The target is S-adenosylmethionine tRNA ribosyltransferase from Burkholderiales, or possibly one domain of it.

Target sequence: MTPGRKPGAQPVADSTIEECLFGLLAQRCEGATVCPSDVARALVADADRWRALMPQVRQVAQRLAQDKRLRVTRKGVPVDATSRGGPIRLGRPDKS

The binder is a nanobody, starting as: QVQLVESGGALVQPGGSLRLSCAASGFTVRYTAMRWYRQAPGKEREWVAGIGAVGGGTSYEDSVKGRFTISRDDARNTVYLQMNSLKPEDTAVYYCAAPALGRGGDPYGYLYWGQGTQVTVSS

Predicted complex (target, then binder):
């Protein structure tokens, strides 16, 4: 059961986060990255409420990284998208 | 390069309606939160309405709820603001805005702005 679906709330599906993430990357040149806040800001209409989406964005990013569909780095080093330790970057997987 | 061009601002009487347009280029509005802001003379620029990327929904400042509607046409890469029941306090320059990508660690990021379009509501 997915908790948190209430009347009047506008939850964002994991598939919507995934589509938005890859849509943002597709607009960028090869090798470019985005951060989780770019995805959250793109999805949340209210400029003051996007931070609440950050944990879900990181969870989706980690699932995509485990599936080798996304590269997640911190200071250029691969990391778990949900780990503490500062800002992360989300990019296309390496070809090598 | 990113460009936002607002249009549709006009002089209208109280109770009137206007539709503003924001034509975007250099990115796809489908995957971008698009926002309208306004700035009245002598006041800070304030958020009015937003539309998230596809599936992300809409949101409005309380003073415009029920009167303004934000929408998007992905085929034309354009965002609209339908303004009904206009009041003199809605008089402002209206700006379209989109978030700039690529600024990790910055909780607010930077916004790209259009040039603005003037809306004047007076009898």
């Amino acid at each position: 059961m997915t908790p948190g679906r209430k009347p009047g709330a506008q939850p964002v599906a994991d598939s919507t986060i995934e589509e938005c993430l890859f849509g943002l990357l597709a607009q960028r040149c090869e090798g470019a990255t985005v951060c989780p806040s770019d995805v959250a800001r793109a999805l949340v209409a209210d400029a003051d409420r996007w931070r609440a989406l950050m944990p879900q964005v990181r969870q989706v990013a980690q699932r995509l990284a485990q599936d080798k569909r996304l590269r997640v780095t911190r200071k250029g080093v691969p990391v778990d998208a949900t780990s503490r330790g500062g800002p992360i970057r989300l990019g296309r997987p390496d070809k090598s | 390069q990113v460009q936002l061009v607002e249009s549709g601002g006009a002089l209208v009487q109280p109770g009137g309606s206007l539709r503003l347009s924001c034509a975007a280029s250099g990115f796809t509005v489908r995957y971008t939160a698009m926002r309208w802001y306004r700035q009245a003379p002598g006041k800070e620029r304030e958020w009015v309405a937003g539309i998230g990327a596809v599936g992300g929904g809409t949101s409005y400042e309380d003073s415009v709820k029920g009167r303004f509607t934000i929408s998007r046409d992905d085929a034309r890469n354009t965002v609209y603001l339908q303004m009904n029941s206009l009041k003199p306090e809605d008089t402002a320059v209206y700006y379209c805005a989109a978030p700039a990508l690529g600024r990790g660690g910055d909780p607010y990021g930077y916004l790209y702005w259009g040039q603005g379009t003037q809306v004047t509501v007076s009898s």

Numbering runs sequentially along each chain rather than by an antibody scheme. The site is largely helical, including target E19, G23 and Q27 in one stretch and target D38, R41 and A42 in another, followed by a loop from V44 to A47. All three of the nanobody's binding loops, CDR1 to CDR3, reach it. Every structure and binding outcome here comes from computation, not from measurement.

## Mutant 1

Q: What happens when G50F puts an aromatic ring into CDR2?

A: The mutant is more likely to bind, by the model. Glycine only grazes target A45, whereas phenylalanine rests against target L43, V44 and A45, plausibly burying nonpolar surface. The nanobody also shifts: its V54 meets target T16 and E19, while its A33 loses a backbone hydrogen bond to target A42. This becomes the best design so far.

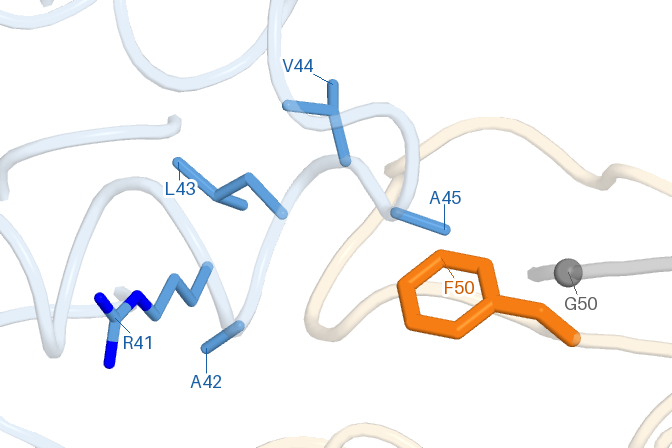
G50F beside target L43, V44 and A45, with the old side chain gray, the new one orange and target residues blue. Throughout, dashed lines are the polar contacts of just the one model drawn; the text follows the consensus of the predictions, so the two can differ.

## Mutant 2

Q: How does another CDR2 ring, V54Y, fare?

A: The model makes binding far less likely and gives no reliable pose. Valine fits against target T16, E19 and C20, where tyrosine may be too bulky.

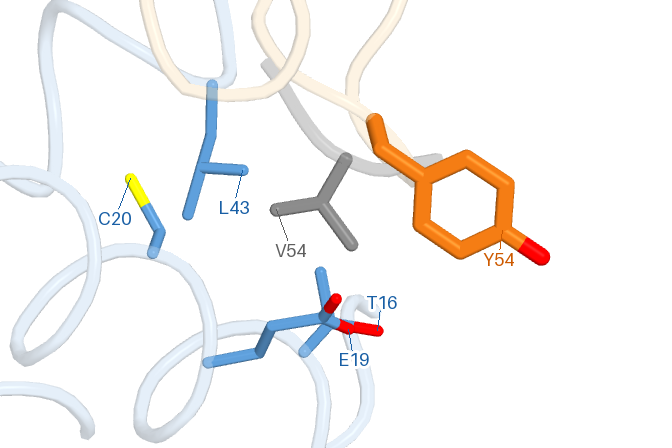
V54Y near target T16, E19 and C20.

## Mutant 3

Q: What about R30A in CDR1 together with F50I?

A: Binding is far less likely, by the model, and the pose is uncertain. Alanine cannot keep arginine's salt bridge to target E19, and isoleucine replaces the ring lying on target L43 to A45. Either swap could be responsible.

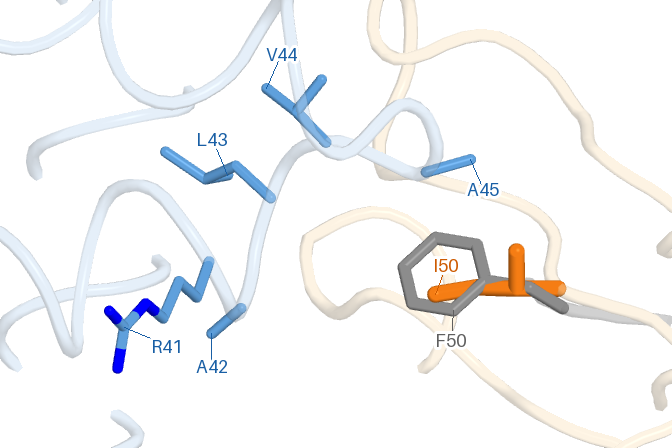
F50I beside target R41 to A45.

## Mutant 4

Q: What follows from Y31Q in CDR1?

A: This mutant is predicted to be much less likely to bind. Tyrosine lies against target E19 and G23; with glutamine, no dependable placement emerges. A helical glycine leaves a shallow patch that a broad ring probably covers better than a flexible polar chain.

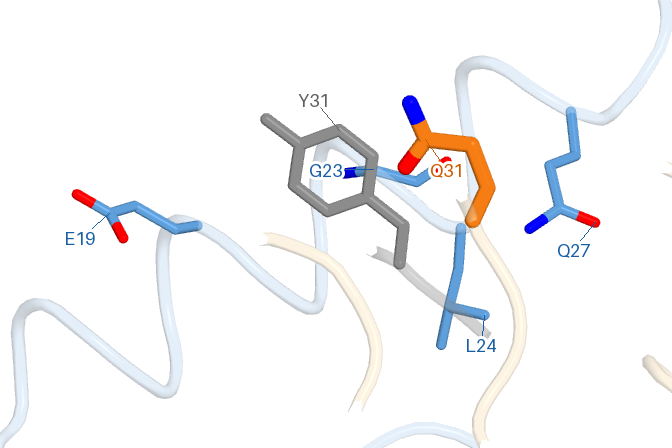
Y31Q facing target E19, G23, L24 and Q27.

## Mutant 5

Q: Suppose CDR2 takes both F50V and A53L?

A: The modelled chance of binding drops sharply, with no trustworthy pose. Binder A53 sits close enough to target A42 for their backbones to hydrogen-bond, so leucine may crowd it. The ring at binder position 50 goes too, leaving the cause unresolved.

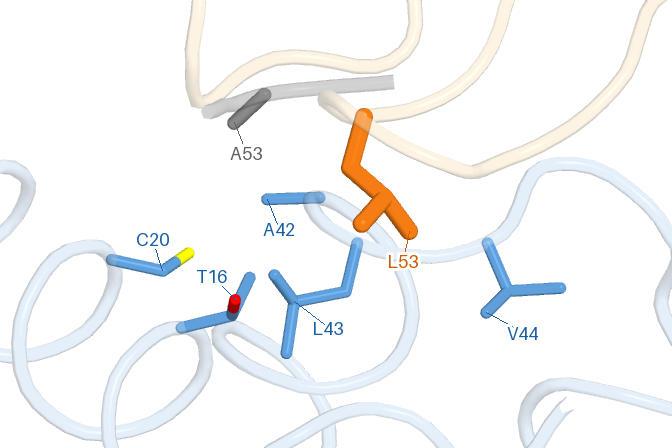
A53L among target C20, A42 and L43.

## Mutant 6

Q: What does trading charge for a ring, R30Y, do?

A: Binding is about as likely as before, by the model. Tyrosine hydrogen-bonds to target E19 and leans against it, apparently making up for the lost salt bridge. The best design so far keeps arginine.

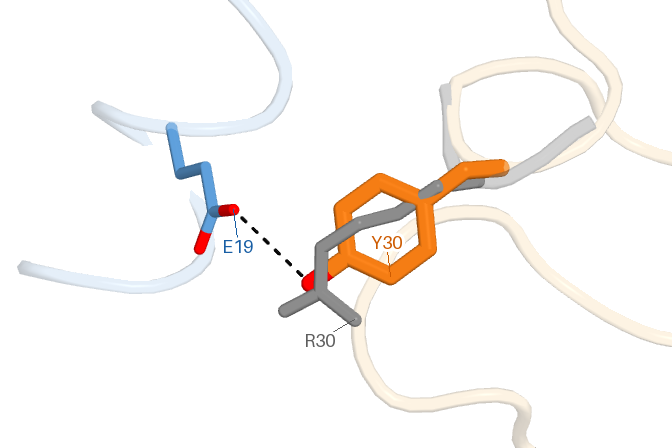
R30Y beside target E19.

## Mutant 7

Q: And trading a CDR1 ring for charge, with F27R?

A: The model finds this less likely to bind. Both residues merely brush target Q27. Binder T28 and L101 gain packing, but binder V54 leaves target T16, E19 and C20. Phenylalanine may help hold CDR1 in shape, which would make the effect indirect.

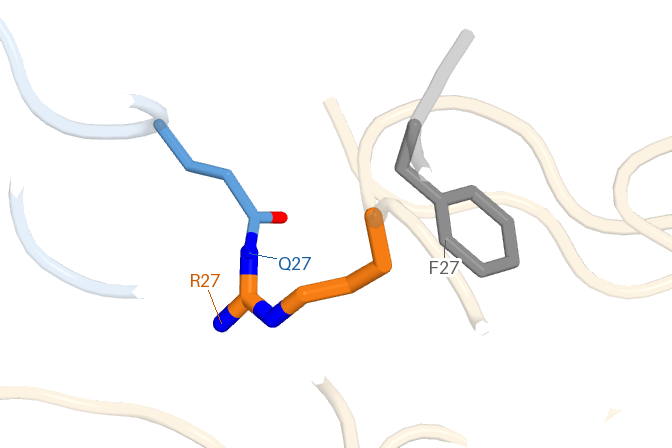
F27R near target Q27.

## Mutant 8

Q: How does F50M compare with the best design so far?

A: It is far less likely to bind, by the model, and cannot be placed with confidence. Methionine is hydrophobic but flexible, so greasiness alone seems not to replace the ring against target L43, V44 and A45.

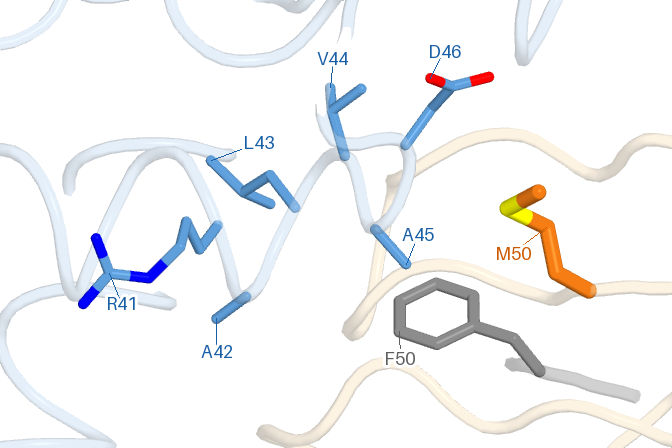
F50M alongside target R41 to D46.

## Mutant 9

Q: What is the effect of R30L?

A: Predicted binding becomes much less likely, and no clear pose remains. Arginine and tyrosine can both donate a hydrogen bond to target E19, while leucine cannot. That suggests this carboxylate needs a polar partner.

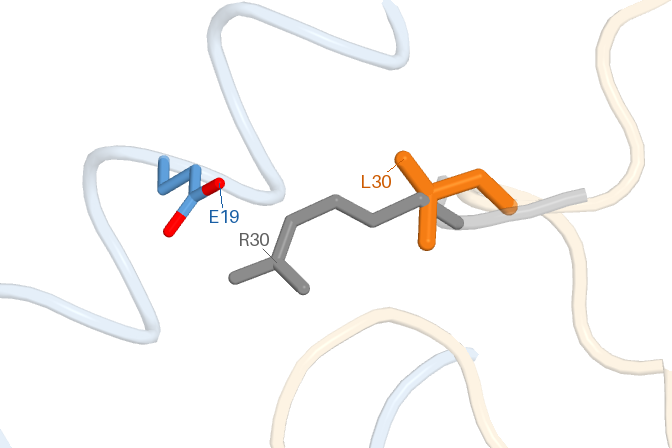
R30L next to target E19.

## Mutant 10

Q: What if CDR1 receives T28N and A33Y?

A: The pair lowers the modelled likelihood of binding. Binder position 28 keeps its backbone hydrogen bond to target Q27, and position 33 still touches target A42, so the contacts do not explain the decline.

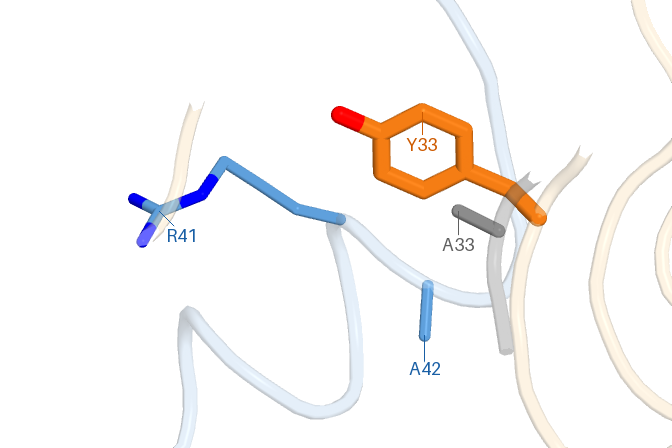
A33Y beside target R41 and A42.

## Mutant 11

Q: What comes of the reversal F50G, combined with G55V in CDR2?

A: By the model, this mutant is more likely to bind, and it becomes the best design so far. The ring's packing disappears and the nanobody repositions. Its A33 regains the backbone bond to target A42, and its R35 hydrogen-bonds to the backbone of target V44 and A45.

Only G55V now separates this design from the start, so it accounts for the gain over that sequence. Yet valine, like glycine, hardly reaches target T16. It may act by restricting a flexible loop.

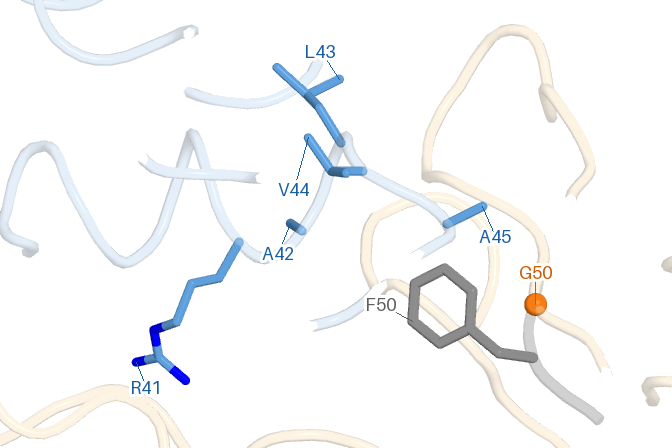
F50G beside target R41 to A45.

## Mutant 12

Q: Where do R35Y in CDR1 and G52A in CDR2 lead?

A: Binding is more likely, by the model, and both swaps carry forward. Alanine's methyl group turns glancing contact with target L43, V44 and A45 into packing. Tyrosine gives up arginine's hydrogen bonds but stays against target A47. Binder W47 and S59 settle onto target D46 and A45 respectively, while binder A53 leaves target L43. A snugger fit along the loop is plausible, though neither swap can be credited alone.

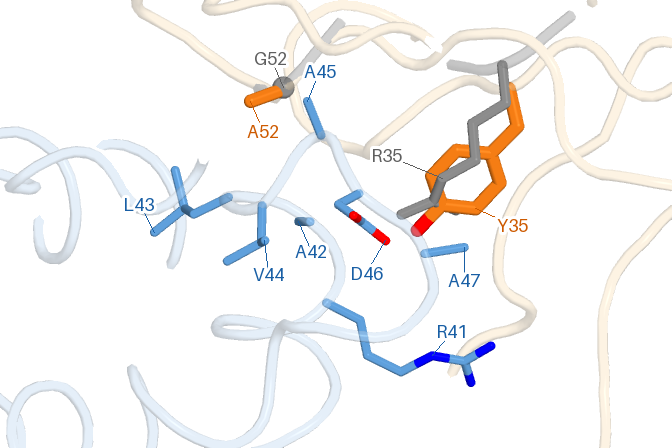
R35Y and G52A along target R41 to A47.

## Mutant 13

Q: How do A33P and the CDR3 swap G104N fare together?

A: They leave the nanobody less likely to bind, by the model. Proline still touches target A42 but lacks an amide hydrogen, and the backbone bond disappears. Asparagine loses glycine's faint contact with target R89, and binder Y31 and L101 leave target L24. The missing bond is a reasonable suspect, but it is not isolated.

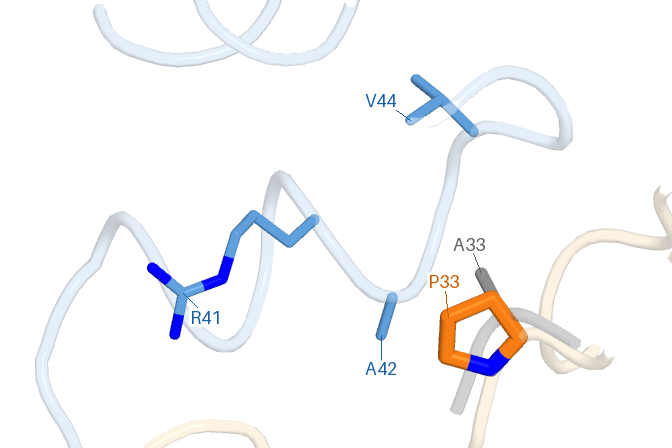
A33P near target R41, A42 and V44.

## Mutant 14

Q: What about A52V, with L111I in CDR3?

A: The model rates binding far less likely. Valine meets the same target residues as alanine, L43 to A45, and isoleucine just skims target R41. A branched side chain may strain the fit at binder position 52, but the contacts offer no clear cause.

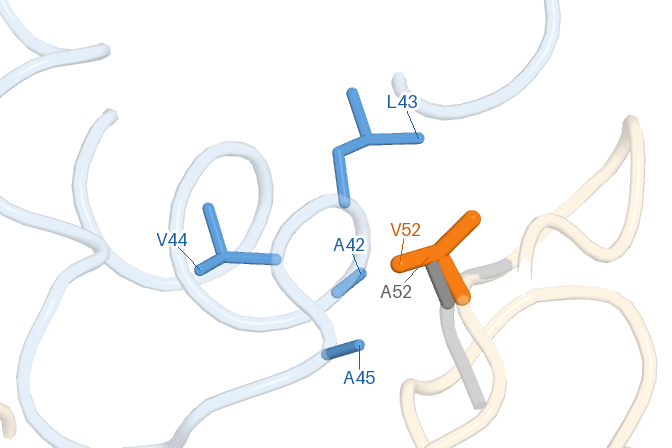
A52V against target A42 to A45.

## Mutant 15

Q: What does T32P do in CDR1?

A: It makes predicted binding less likely. Proline keeps a light touch on target A42 and adds one on target L24, while the binder's framework residue W47 comes off target D46. Proline's restricted backbone may distort the loop.

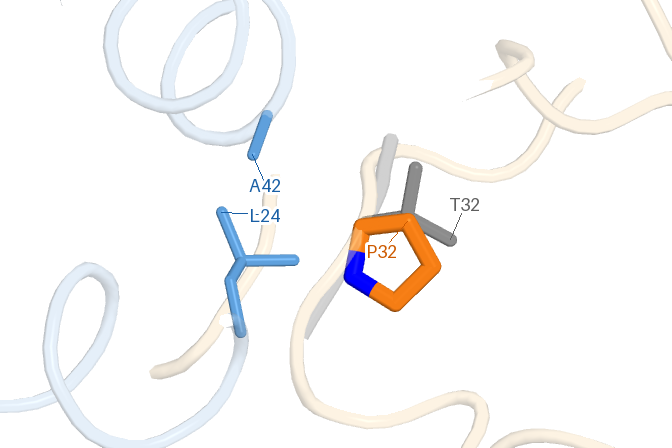
T32P near target L24 and A42.

## Mutant 16

Q: Does T28Y change the picture?

A: The modelled likelihood of binding is essentially unchanged, and threonine stays. Tyrosine adds packing on target Q27 to no evident benefit. The hydrogen bond to that residue persists, as expected of one made through backbone.

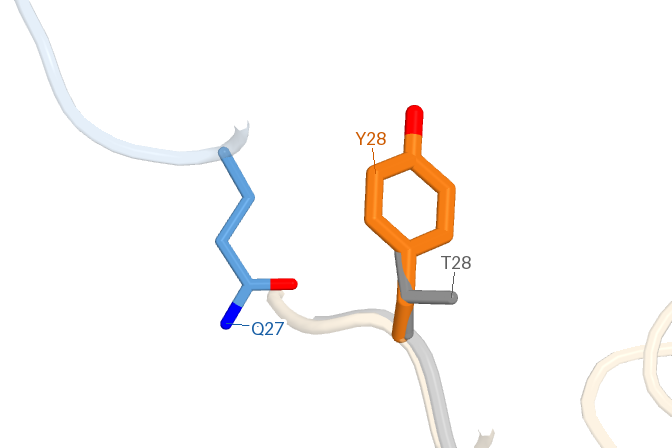
T28Y beside target Q27.

## Mutant 17

Q: What happens when F27Y adds a hydroxyl?

A: The mutant is about equally likely to bind, by the model, and is not kept. Contact with target Q27 remains marginal. Since tyrosine is tolerated where arginine is costly, the ring itself may be what matters.

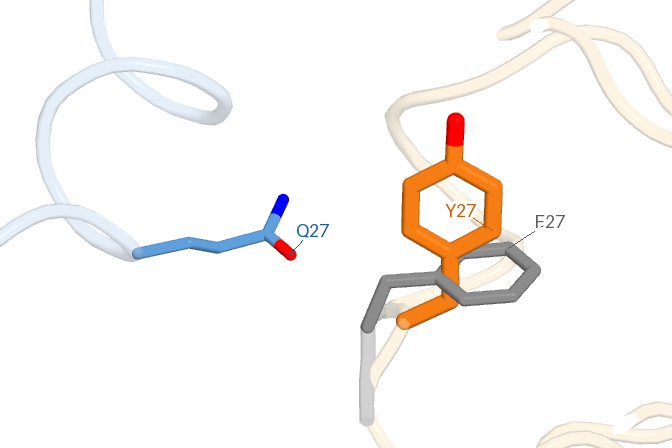
F27Y near target Q27.

## Mutant 18

Q: How does T32V paired with L111D turn out?

A: Binding becomes far less likely in the model. Valine only brushes target L24 and A42, and aspartate, like leucine, has no lasting target contact. However, binder A33 loses its backbone bond to target A42, and binder W47 leaves target D46. Either swap might disturb the loops from within.

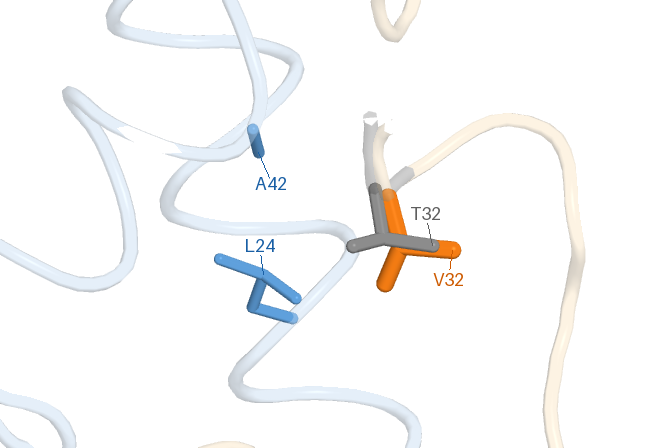
T32V near target L24 and A42.

## Mutant 19

Q: What results from Y31K, with G102V in CDR3?

A: This combination is less likely to bind, by the model. Lysine lies against target Q27 instead of covering target G23 and L24, and binder T28 loses its hydrogen bond. Valine gains packing on target C35 and D38, plus backbone hydrogen bonds to target D38 and R89. These additions apparently fail to offset the losses.

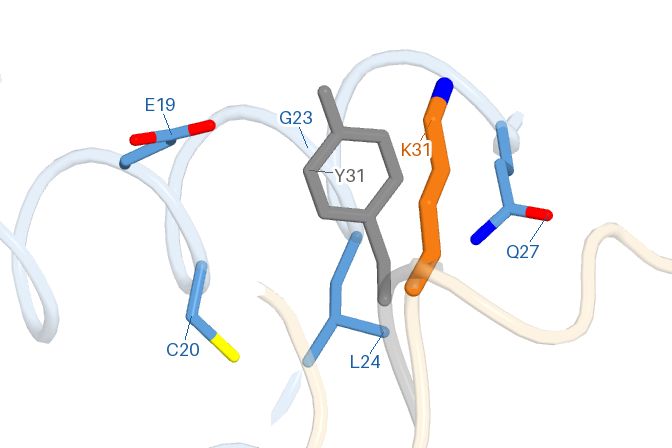
Y31K facing target G23, L24 and Q27.

## The resulting design

Mutant 12 is the best overall. It differs from the start by R35Y, G52A and G55V, and by the model it is far more likely to bind, with a confidently predicted interface.

Its sequence: QVQLVESGGALVQPGGSLRLSCAASGFTVRYTAMYWYRQAPGKEREWVAGIAAVVGGTSYEDSVKGRFTISRDDARNTVYLQMNSLKPEDTAVYYCAAPALGRGGDPYGYLYWGQGTQVTVSS

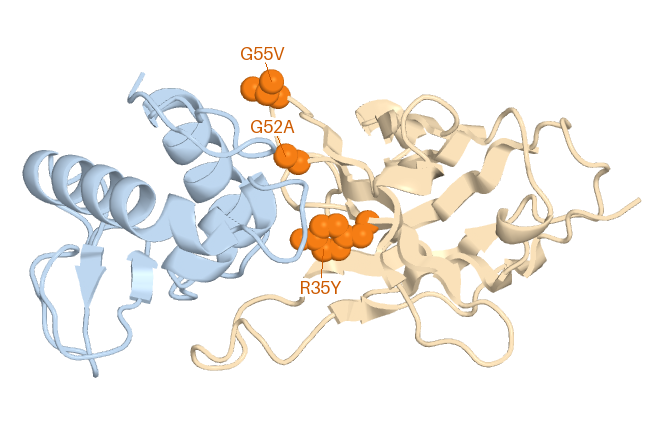
The whole final complex, with the target pale blue, the binder pale orange and side chains that differ from the start as orange spheres.

## What this target wants

Along the target's helix from T16 to Q27, the predictions favor arginine or tyrosine at binder position 30 to pair with target E19, a tyrosine at 31 to cover target G23 and L24, and a compact valine at 54.

Around target A42, they favor alanines at binder positions 33 and 53, both bonded to it backbone to backbone. The adjoining target loop is best served by binder A52 and Y35 together, supported by W47 and S59. Valine at binder position 55 seems to help indirectly. From CDR3, L101 rests on target L24 and D38, while P99 and Y110 engage target R41, though no swap tests these three.

In the binder, the predictions disfavor leucine at 30, tyrosine at 54, methionine at 50, proline at 32 and loss of the ring at 27 or 31. Larger residues at 33, 52 and 53 also look risky, although that evidence comes only from paired swaps.